A minibinder for a Bacteroidales HTH LytTR-type protein

The target was an HTH LytTR-type domain-containing protein from Bacteroidales.

Target sequence: MPRLCINSRDELIIIDLEKVAYLRAQGNYTEVMYIEGQSLLLTLGLSRLETMIRDSMPKDRPGIFARMGRSLIINQRYLTRISVLNQKLTLSDRGKNAYSLSVPKDLLKGYKKAIAQAFASSAK

Starting binder sequence: MVLALLYLQRYLNPEESDEAWDAFDEAFGPDGSEAAKRRFRRVAQRLGRRHLTPAERRRYGLDQ

Computed backbone of the complex, before any changes:
């Protein structure tokens, strides 16, 4: 499983990407939320982190992370529910840990459609 | 256009990503204007020409 290495002037941080539930921009910081509830604050922008994550992953398959707007990247392996009406998606390990995240309605409609189309294609 | 951006995001560098999502927020925010929607479409089309094949651009409505 790929690990993300963030090497700055004063520290090196290694992130086990499969344990990350989501990343969320907070001002000048990005919050990395682990599925088990621990968090880490990074002084990198979300778009730069997205590129770093993409570069650390195998190129021959779809990435497990999806951008959900300016402020949010989710780990799709934990996606269990999308509610367009409530403008929420749910990330869960199907055990003790679950996260309900707000996503703009038009984006969530598009994402729901993309997921449904992917499953329909697989059913063939 | 949302499906196009969701697909396209896998190819964007950080500056392109910030530009695209800023344009998306302007176009599809509460006060999104027709001008903002046209701007977003132009951004998406330009990024599609840079990163996607002609077939992919047709599939996602990003061709001329």
């Amino acid at each position: 499983m790929p690990r993300l290495c963030i090497n700055s002037r004063d520290e090196l941080i290694i992130i086990d990407l499969e344990k990350v539930a989501y990343l969320r921009a907070q001002g000048n910081y990005t919050e990395v939320m682990y599925i088990e509830g621990q968090s880490l604050l990074l002084t990198l922008g979300l778009s730069r982190l997205e590129t770093m994550i993409r570069d650390s992953m195998p190129k021959d398959r779809p990435g497990i992370f999806a951008r959900m707007g300016r402020s949010l990247i989710i780990n799709q392996r934990y996606l269990t529910r999308i509610s367009v009406l409530n403008q929420k998606l749910t990330l869960s390990d199907r055990g003790k840990n679950a996260y309900s995240l707000s996503v703009p309605k038009d984006l969530l409609k598009g994402y729901k459609k993309a997921i449904a189309q992917a499953f329909a294609s697989s059913a063939k | 256009m949302v499906l196009a951006l969701l697909y396209l995001q896998r190819y964007l560098n950080p500056e392109e990503s910030d530009e695209a999502w800023d344009a998306f927020d302007e176009a599809f925010g509460p006060d999104g204007s027709e001008a903002a929607k046209r701007r977003f479409r132009r951004v998406a089309q330009r990024l599609g020409r840079r990163h996607l094949t002609p077939a992919e651009r047709r599939r996602y409505g990003l061709d001329q």

All structures and effects on binding described here were predicted by computation, and none was measured.

The first trial made the change Y11F in the binder's first helix, where Tyr11 only grazed the target's Arg54. Affinity was expected to stay about the same, and the starting design was retained. The phenylalanine made no lasting target contact, and binder Phe24 lost its contact with target Leu107. The tyrosine's hydroxyl apparently contributed little.

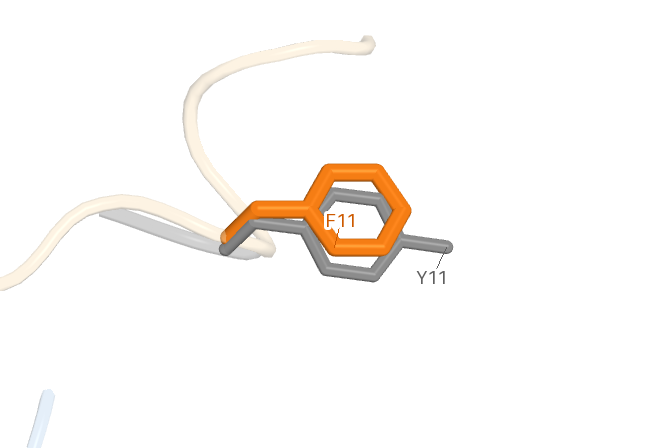
Y11F is shown with the old side chain gray and the new one orange; target residues, blue in close-ups, are too distant to appear here. In every panel, a dashed line is a polar contact in that particular model; the text goes by what most predictions agree on, which may be fewer bonds.

Q9D replaced a first-helix glutamine that lay against the target's Arg67 and made a backbone hydrogen bond to its Arg54. This was expected to enhance affinity, giving a new best design so far. The aspartate still met Arg67 but lacked the hydrogen bond and sat near the target's like-charged Glu50. Binder Val2 gained contact with target Asp106, while binder Ser17 lost its bond to Glu50. Attraction to the nearby arginines may have outweighed the repulsion.

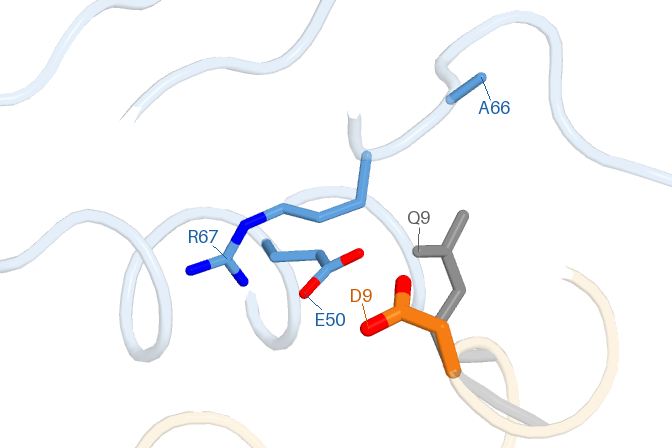
Q9D is shown with target Glu50, Ala66 and Arg67.

L6I altered a first-helix leucine that rested on the target's Leu107 and Tyr111. The change was expected to reduce affinity and was dropped. Isoleucine kept both contacts and added target Gly110, so the contacts alone did not explain the result. Branching next to the backbone may have suited the helix less well.

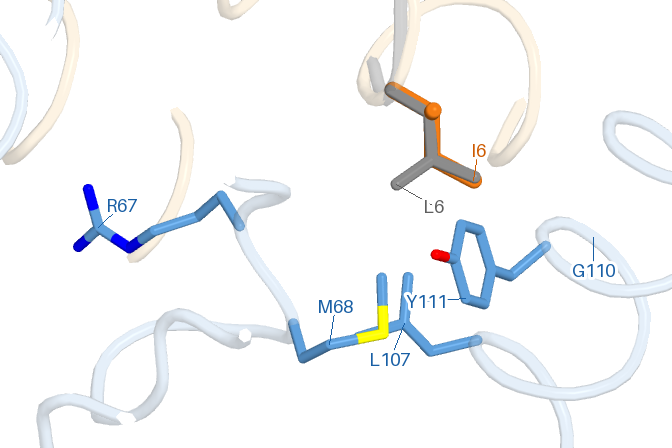
L6I is shown with target Leu107, Gly110 and Tyr111.

In the binder's second helix, D22P replaced an aspartate that formed a salt bridge with target Arg70. Reduced affinity was expected, so the aspartate stayed. Proline touched Arg70, as did binder Asp25, but the salt bridge was gone. Lacking a backbone amide hydrogen, proline may also have disturbed the helix.

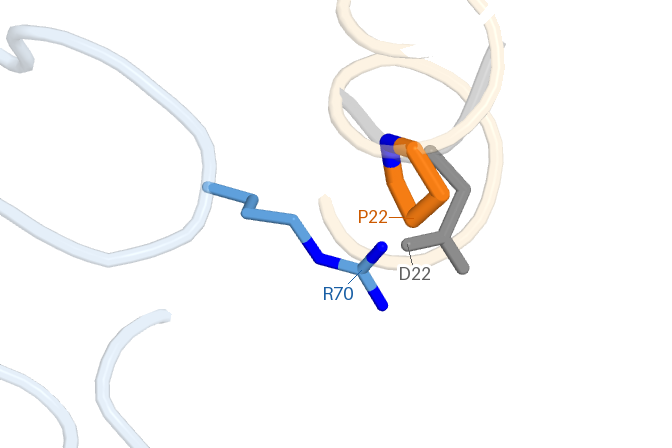
D22P is shown with target Arg70.

D9E lengthened the binder's aspartate beside target Arg67 and Glu50. It was expected to reduce affinity and was not kept. Glutamate made a salt bridge with Arg67 and a backbone hydrogen bond to target Arg54, but also pressed against Glu50. Direct contact between like charges perhaps cost more than the new bonds returned.

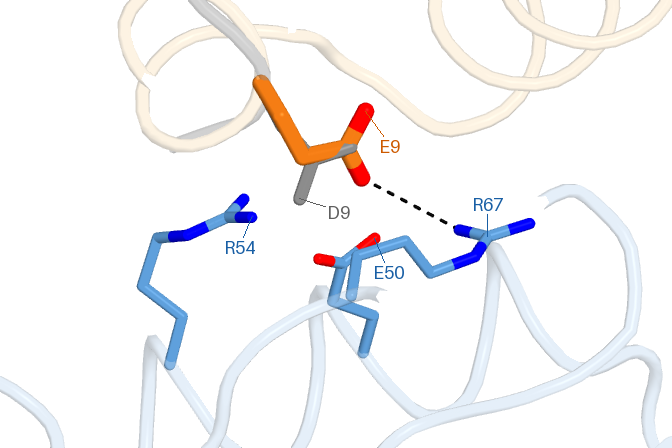
D9E is shown with target Glu50, Arg54 and Arg67.

L12H changed the loop between the binder's first two helices, where Leu12 made a backbone hydrogen bond to target Arg54. A large reduction in affinity was expected, and leucine was retained. The variant could not be placed reliably on the target. Since the original bond involved backbone, the leucine side chain may have served to shape the loop.

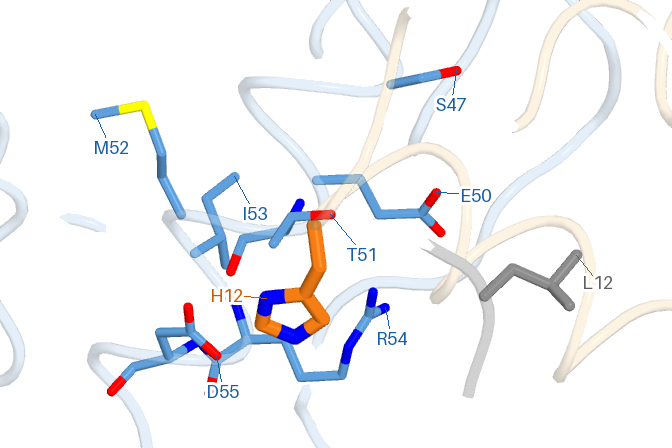
L12H is overlaid on the earlier design's pose, near target Glu50, Thr51 and Arg54.

L6D+P14E replaced both the binder's leucine against target Leu107 and Tyr111 and its second-helix proline against target Ser47, Arg48 and Thr51. The pair was expected to reduce affinity sharply and was discarded. No dependable bound arrangement emerged. A charge on a hydrophobic patch was a plausible cause, but this trial could not separate the two changes.

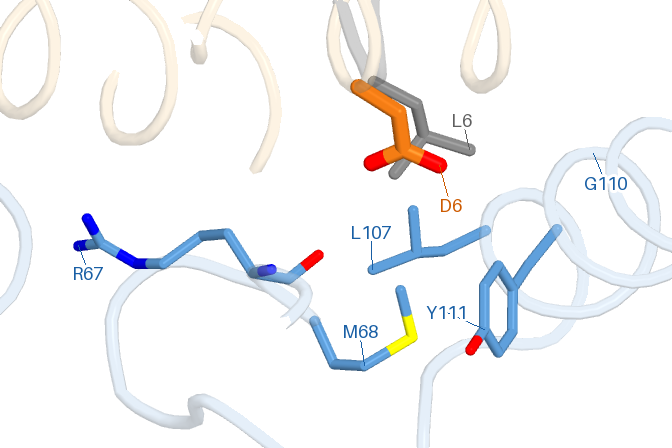
L6D is overlaid on the earlier design's pose, near target Leu107, Gly110 and Tyr111.

D9F put an aromatic ring in place of the binder's aspartate next to target Arg67 and Glu50. It was expected to reduce affinity greatly, and aspartate remained. The binding geometry became uncertain. Taken with glutamine and glutamate, the result suggested that this charged site preferred a short acidic side chain.

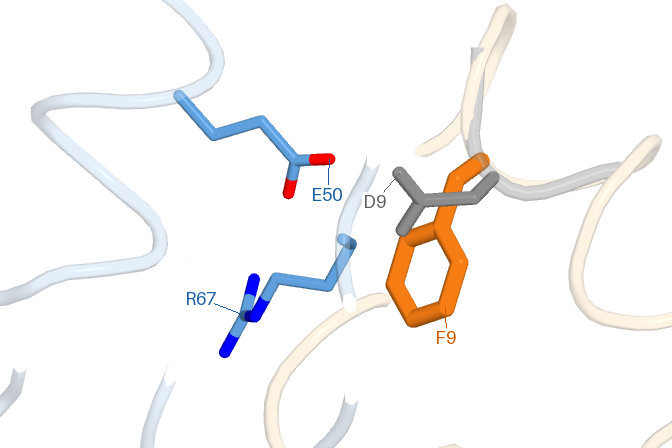
D9F is shown with target Glu50 and Arg67.

D18E+D25N altered two aspartates in the binder's second helix. Asp18 hydrogen-bonded to target Ser47 and formed a salt bridge with target Arg70, which Asp25 only brushed. Together the changes were expected to reduce affinity severely, and neither was kept. The complex could not be modelled with confidence. Either change, or both, might have upset the acidic surface facing Arg70.

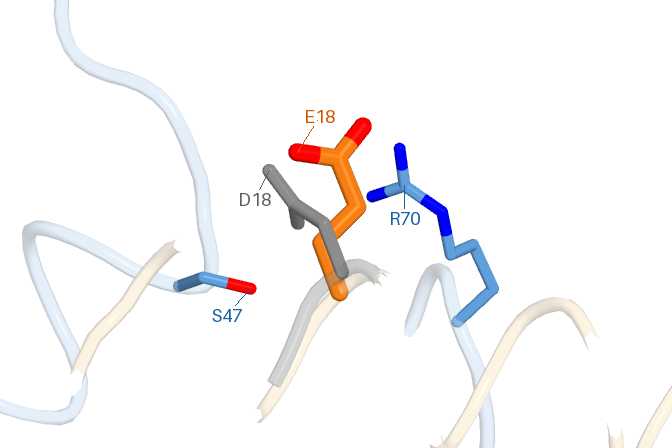
D18E is overlaid on the earlier design's pose, near target Ser47 and Arg70.

P14E was then tried alone, replacing the proline that lay against target Ser47, Arg48 and Thr51. The expected effect was reduced affinity, so proline stayed. Glutamate kept Ser47 and Arg48 but lost Thr51. Proline's compact ring probably fitted the start of the helix better. The milder loss here also implied that L6D had added to the earlier pair's penalty.

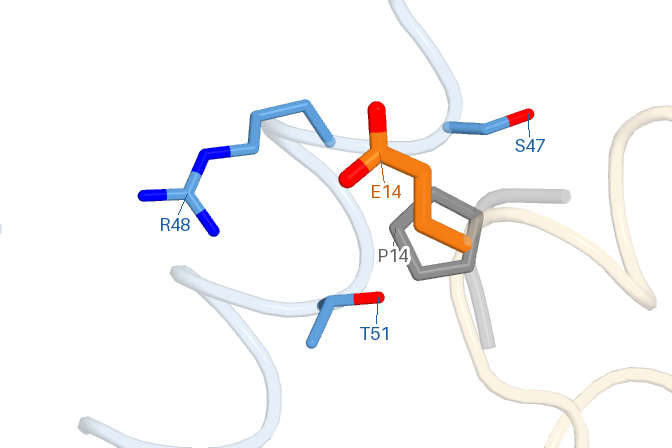
P14E is shown with target Ser47, Arg48 and Thr51.

S17A removed a second-helix hydroxyl that hydrogen-bonded to target Ser47 and Arg67. The change was expected to enhance affinity and joined Q9D in the best design so far. Alanine only skimmed those residues and target Glu50, so new contacts did not account for the gain. Alanine favors helices, and the serine's bonds may not have repaid the cost of shedding water.

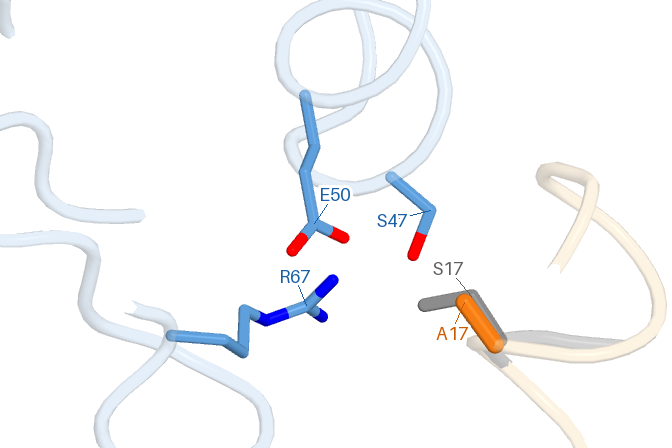
S17A is shown with target Ser47, Glu50 and Arg67.

D25L placed a hydrophobic side chain where the binder's aspartate lightly touched target Arg70. Affinity was expected to be greatly reduced, and the change was rejected. The variant had no trustworthy placement on the target. The aspartate's charge may have mattered more than its slight contact suggested, since electrostatic attraction acts at a distance.

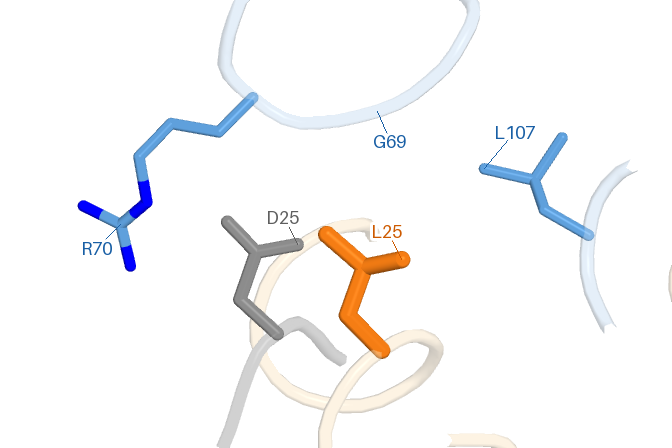
D25L is shown with target Gly69, Arg70 and Leu107.

L6Y enlarged the binder's leucine, which now sat against target Leu107, Gly110 and Tyr111. This was expected to reduce affinity and was set aside. The new tyrosine touched target Met68 and Tyr111 but left Leu107 and Gly110, and binder Phe28 lost contact with target Asp106. The patch seemed to need leucine's shape as well as its hydrophobicity.

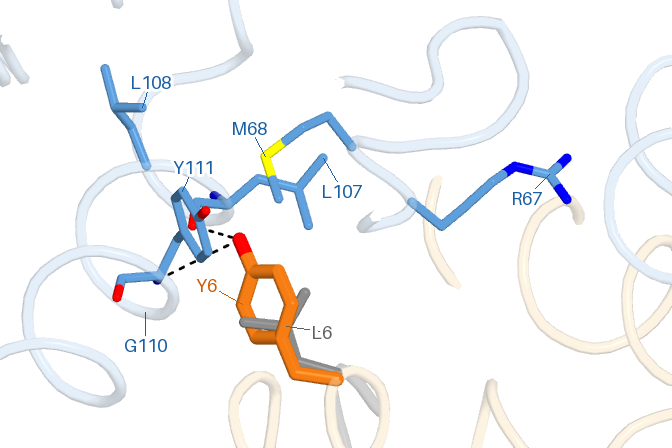
L6Y is shown with target Met68, Leu107, Gly110 and Tyr111.

D18E, on its own, extended the aspartate bonded to target Ser47 and Arg70. A reduction in affinity was expected, and aspartate was kept. Glutamate merely rested on Ser47, with neither the hydrogen bond nor the salt bridge, probably because its extra carbon misplaced the carboxylate. The larger loss with D18E+D25N hinted at a cost from D25N, although that trial preceded S17A.

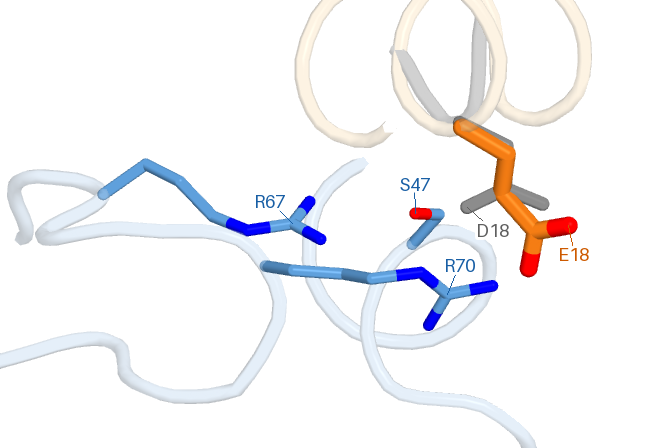
D18E is shown with target Ser47, Arg67 and Arg70.

L3Q replaced a first-helix leucine that touched target Ala114. It was expected to leave affinity essentially unchanged and was not adopted. Glutamine instead lay against target Gly110 and Lys113 and hydrogen-bonded to target Gln117, apparently an even trade.

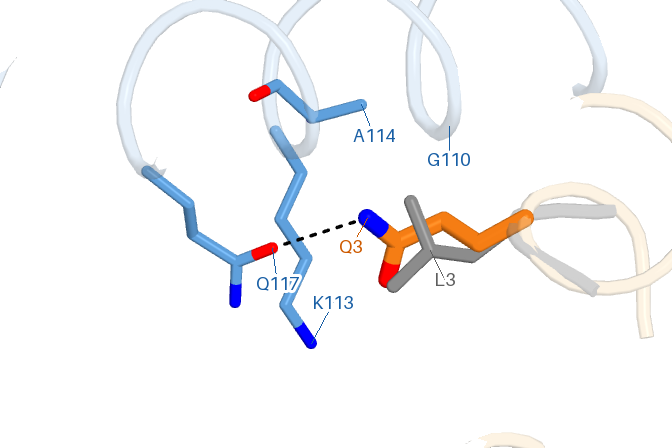
L3Q is shown with target Gly110, Lys113, Ala114 and Gln117.

F28Y added a hydroxyl to the second-helix ring resting on target Asp106. No appreciable change in affinity was expected, so phenylalanine remained. Tyrosine made the same contact, and its hydroxyl seemed to find no partner on the target.

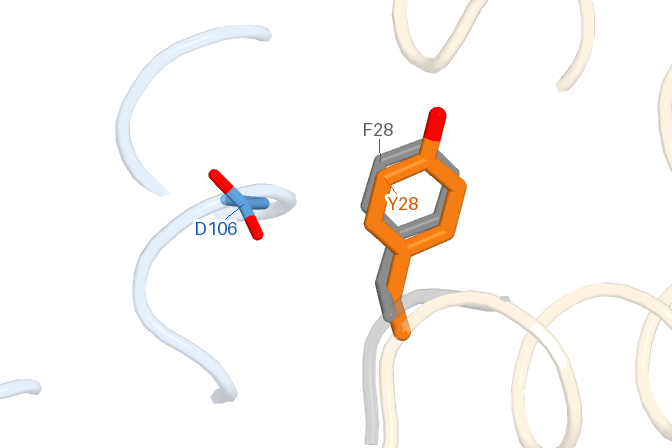
F28Y is shown with target Asp106.

L3E+A44V changed the binder's leucine beside target Ala114 and a third-helix alanine with no persistent target contact. The combination was expected to enhance affinity and became the best design so far. Glutamate touched target Gly110 and formed a salt bridge with target Lys113, while valine stayed off the interface. Binder Phe24 gained contact with target Pro104, and binder Val2 lost target Asp106. The salt bridge offered a plausible reason, but valine might have influenced the binder's fold, and neither change was tried alone.

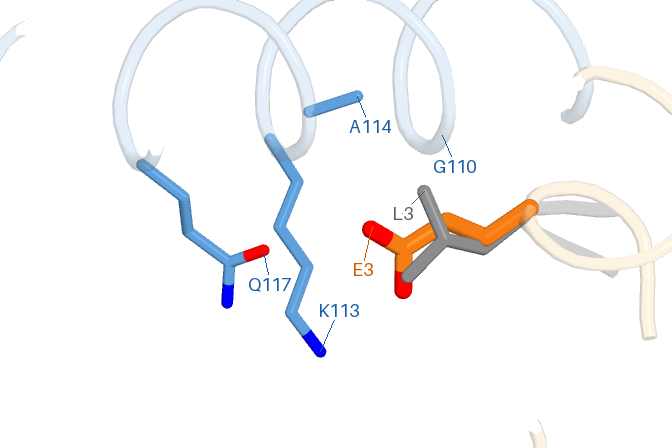
L3E is shown with target Gly110, Lys113, Ala114 and Gln117.

D25E lengthened the binder's aspartate at the fringe of target Arg70. Affinity was expected to hold roughly steady, and the change was not carried forward. Both the glutamate and binder Asp22 now leaned on Arg70. Set beside the leucine and asparagine variants, this suggested that charge mattered more here than length.

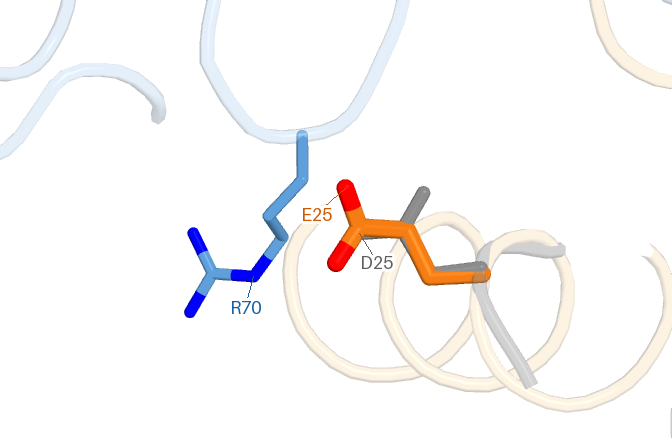
D25E is shown with target Arg70.

The best design overall carried L3E+Q9D+S17A+A44V. Together these changes were expected to enhance affinity greatly over the start, and the interface was predicted with confidence.

Final binder sequence: MVEALLYLDRYLNPEEADEAWDAFDEAFGPDGSEAAKRRFRRVVQRLGRRHLTPAERRRYGLDQ

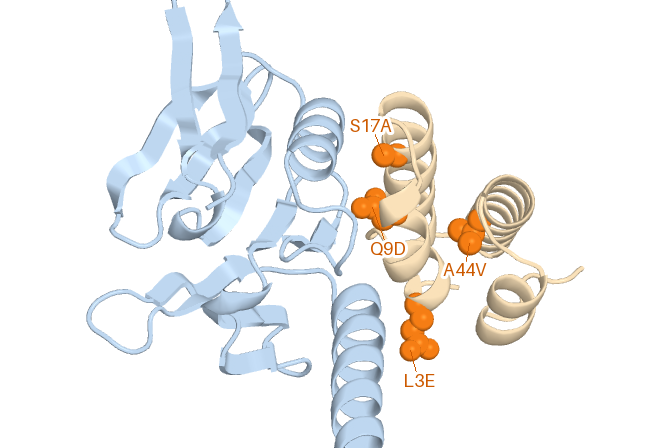
The final complex is shown with the target pale blue, the binder pale orange and the side chains that differ from the start as orange spheres.

The predictions favored a binder with a hydrophobic center and acidic residues facing the target's basic side chains. Binder Val2, Leu6, Trp21 and Phe24 gathered around target Leu107, with Trp21 also spanning target Arg67, Gly69 and Arg70. Of these binder residues only Leu6 was varied, and it was preferred to isoleucine and tyrosine. The binder's loop Leu12 and its Pro14 were also worth keeping, while alanine was favored over serine at position 17.

Among the binder's acids, short aspartates were favored at position 9, which formed a salt bridge with target Arg54 in the final model, and at position 18, facing target Ser47 and Arg70. Binder Asp22 and either acid at position 25 completed the surface opposite Arg70. Position 3 accepted polar residues, including the glutamate that paired with target Lys113 and arrived with A44V, and positions 11 and 28 took phenylalanine or tyrosine alike. The predictions argued against longer side chains at binder positions 9 and 18, a charge at 6 or 14, histidine at 12, proline at 22 and loss of the charge at 25.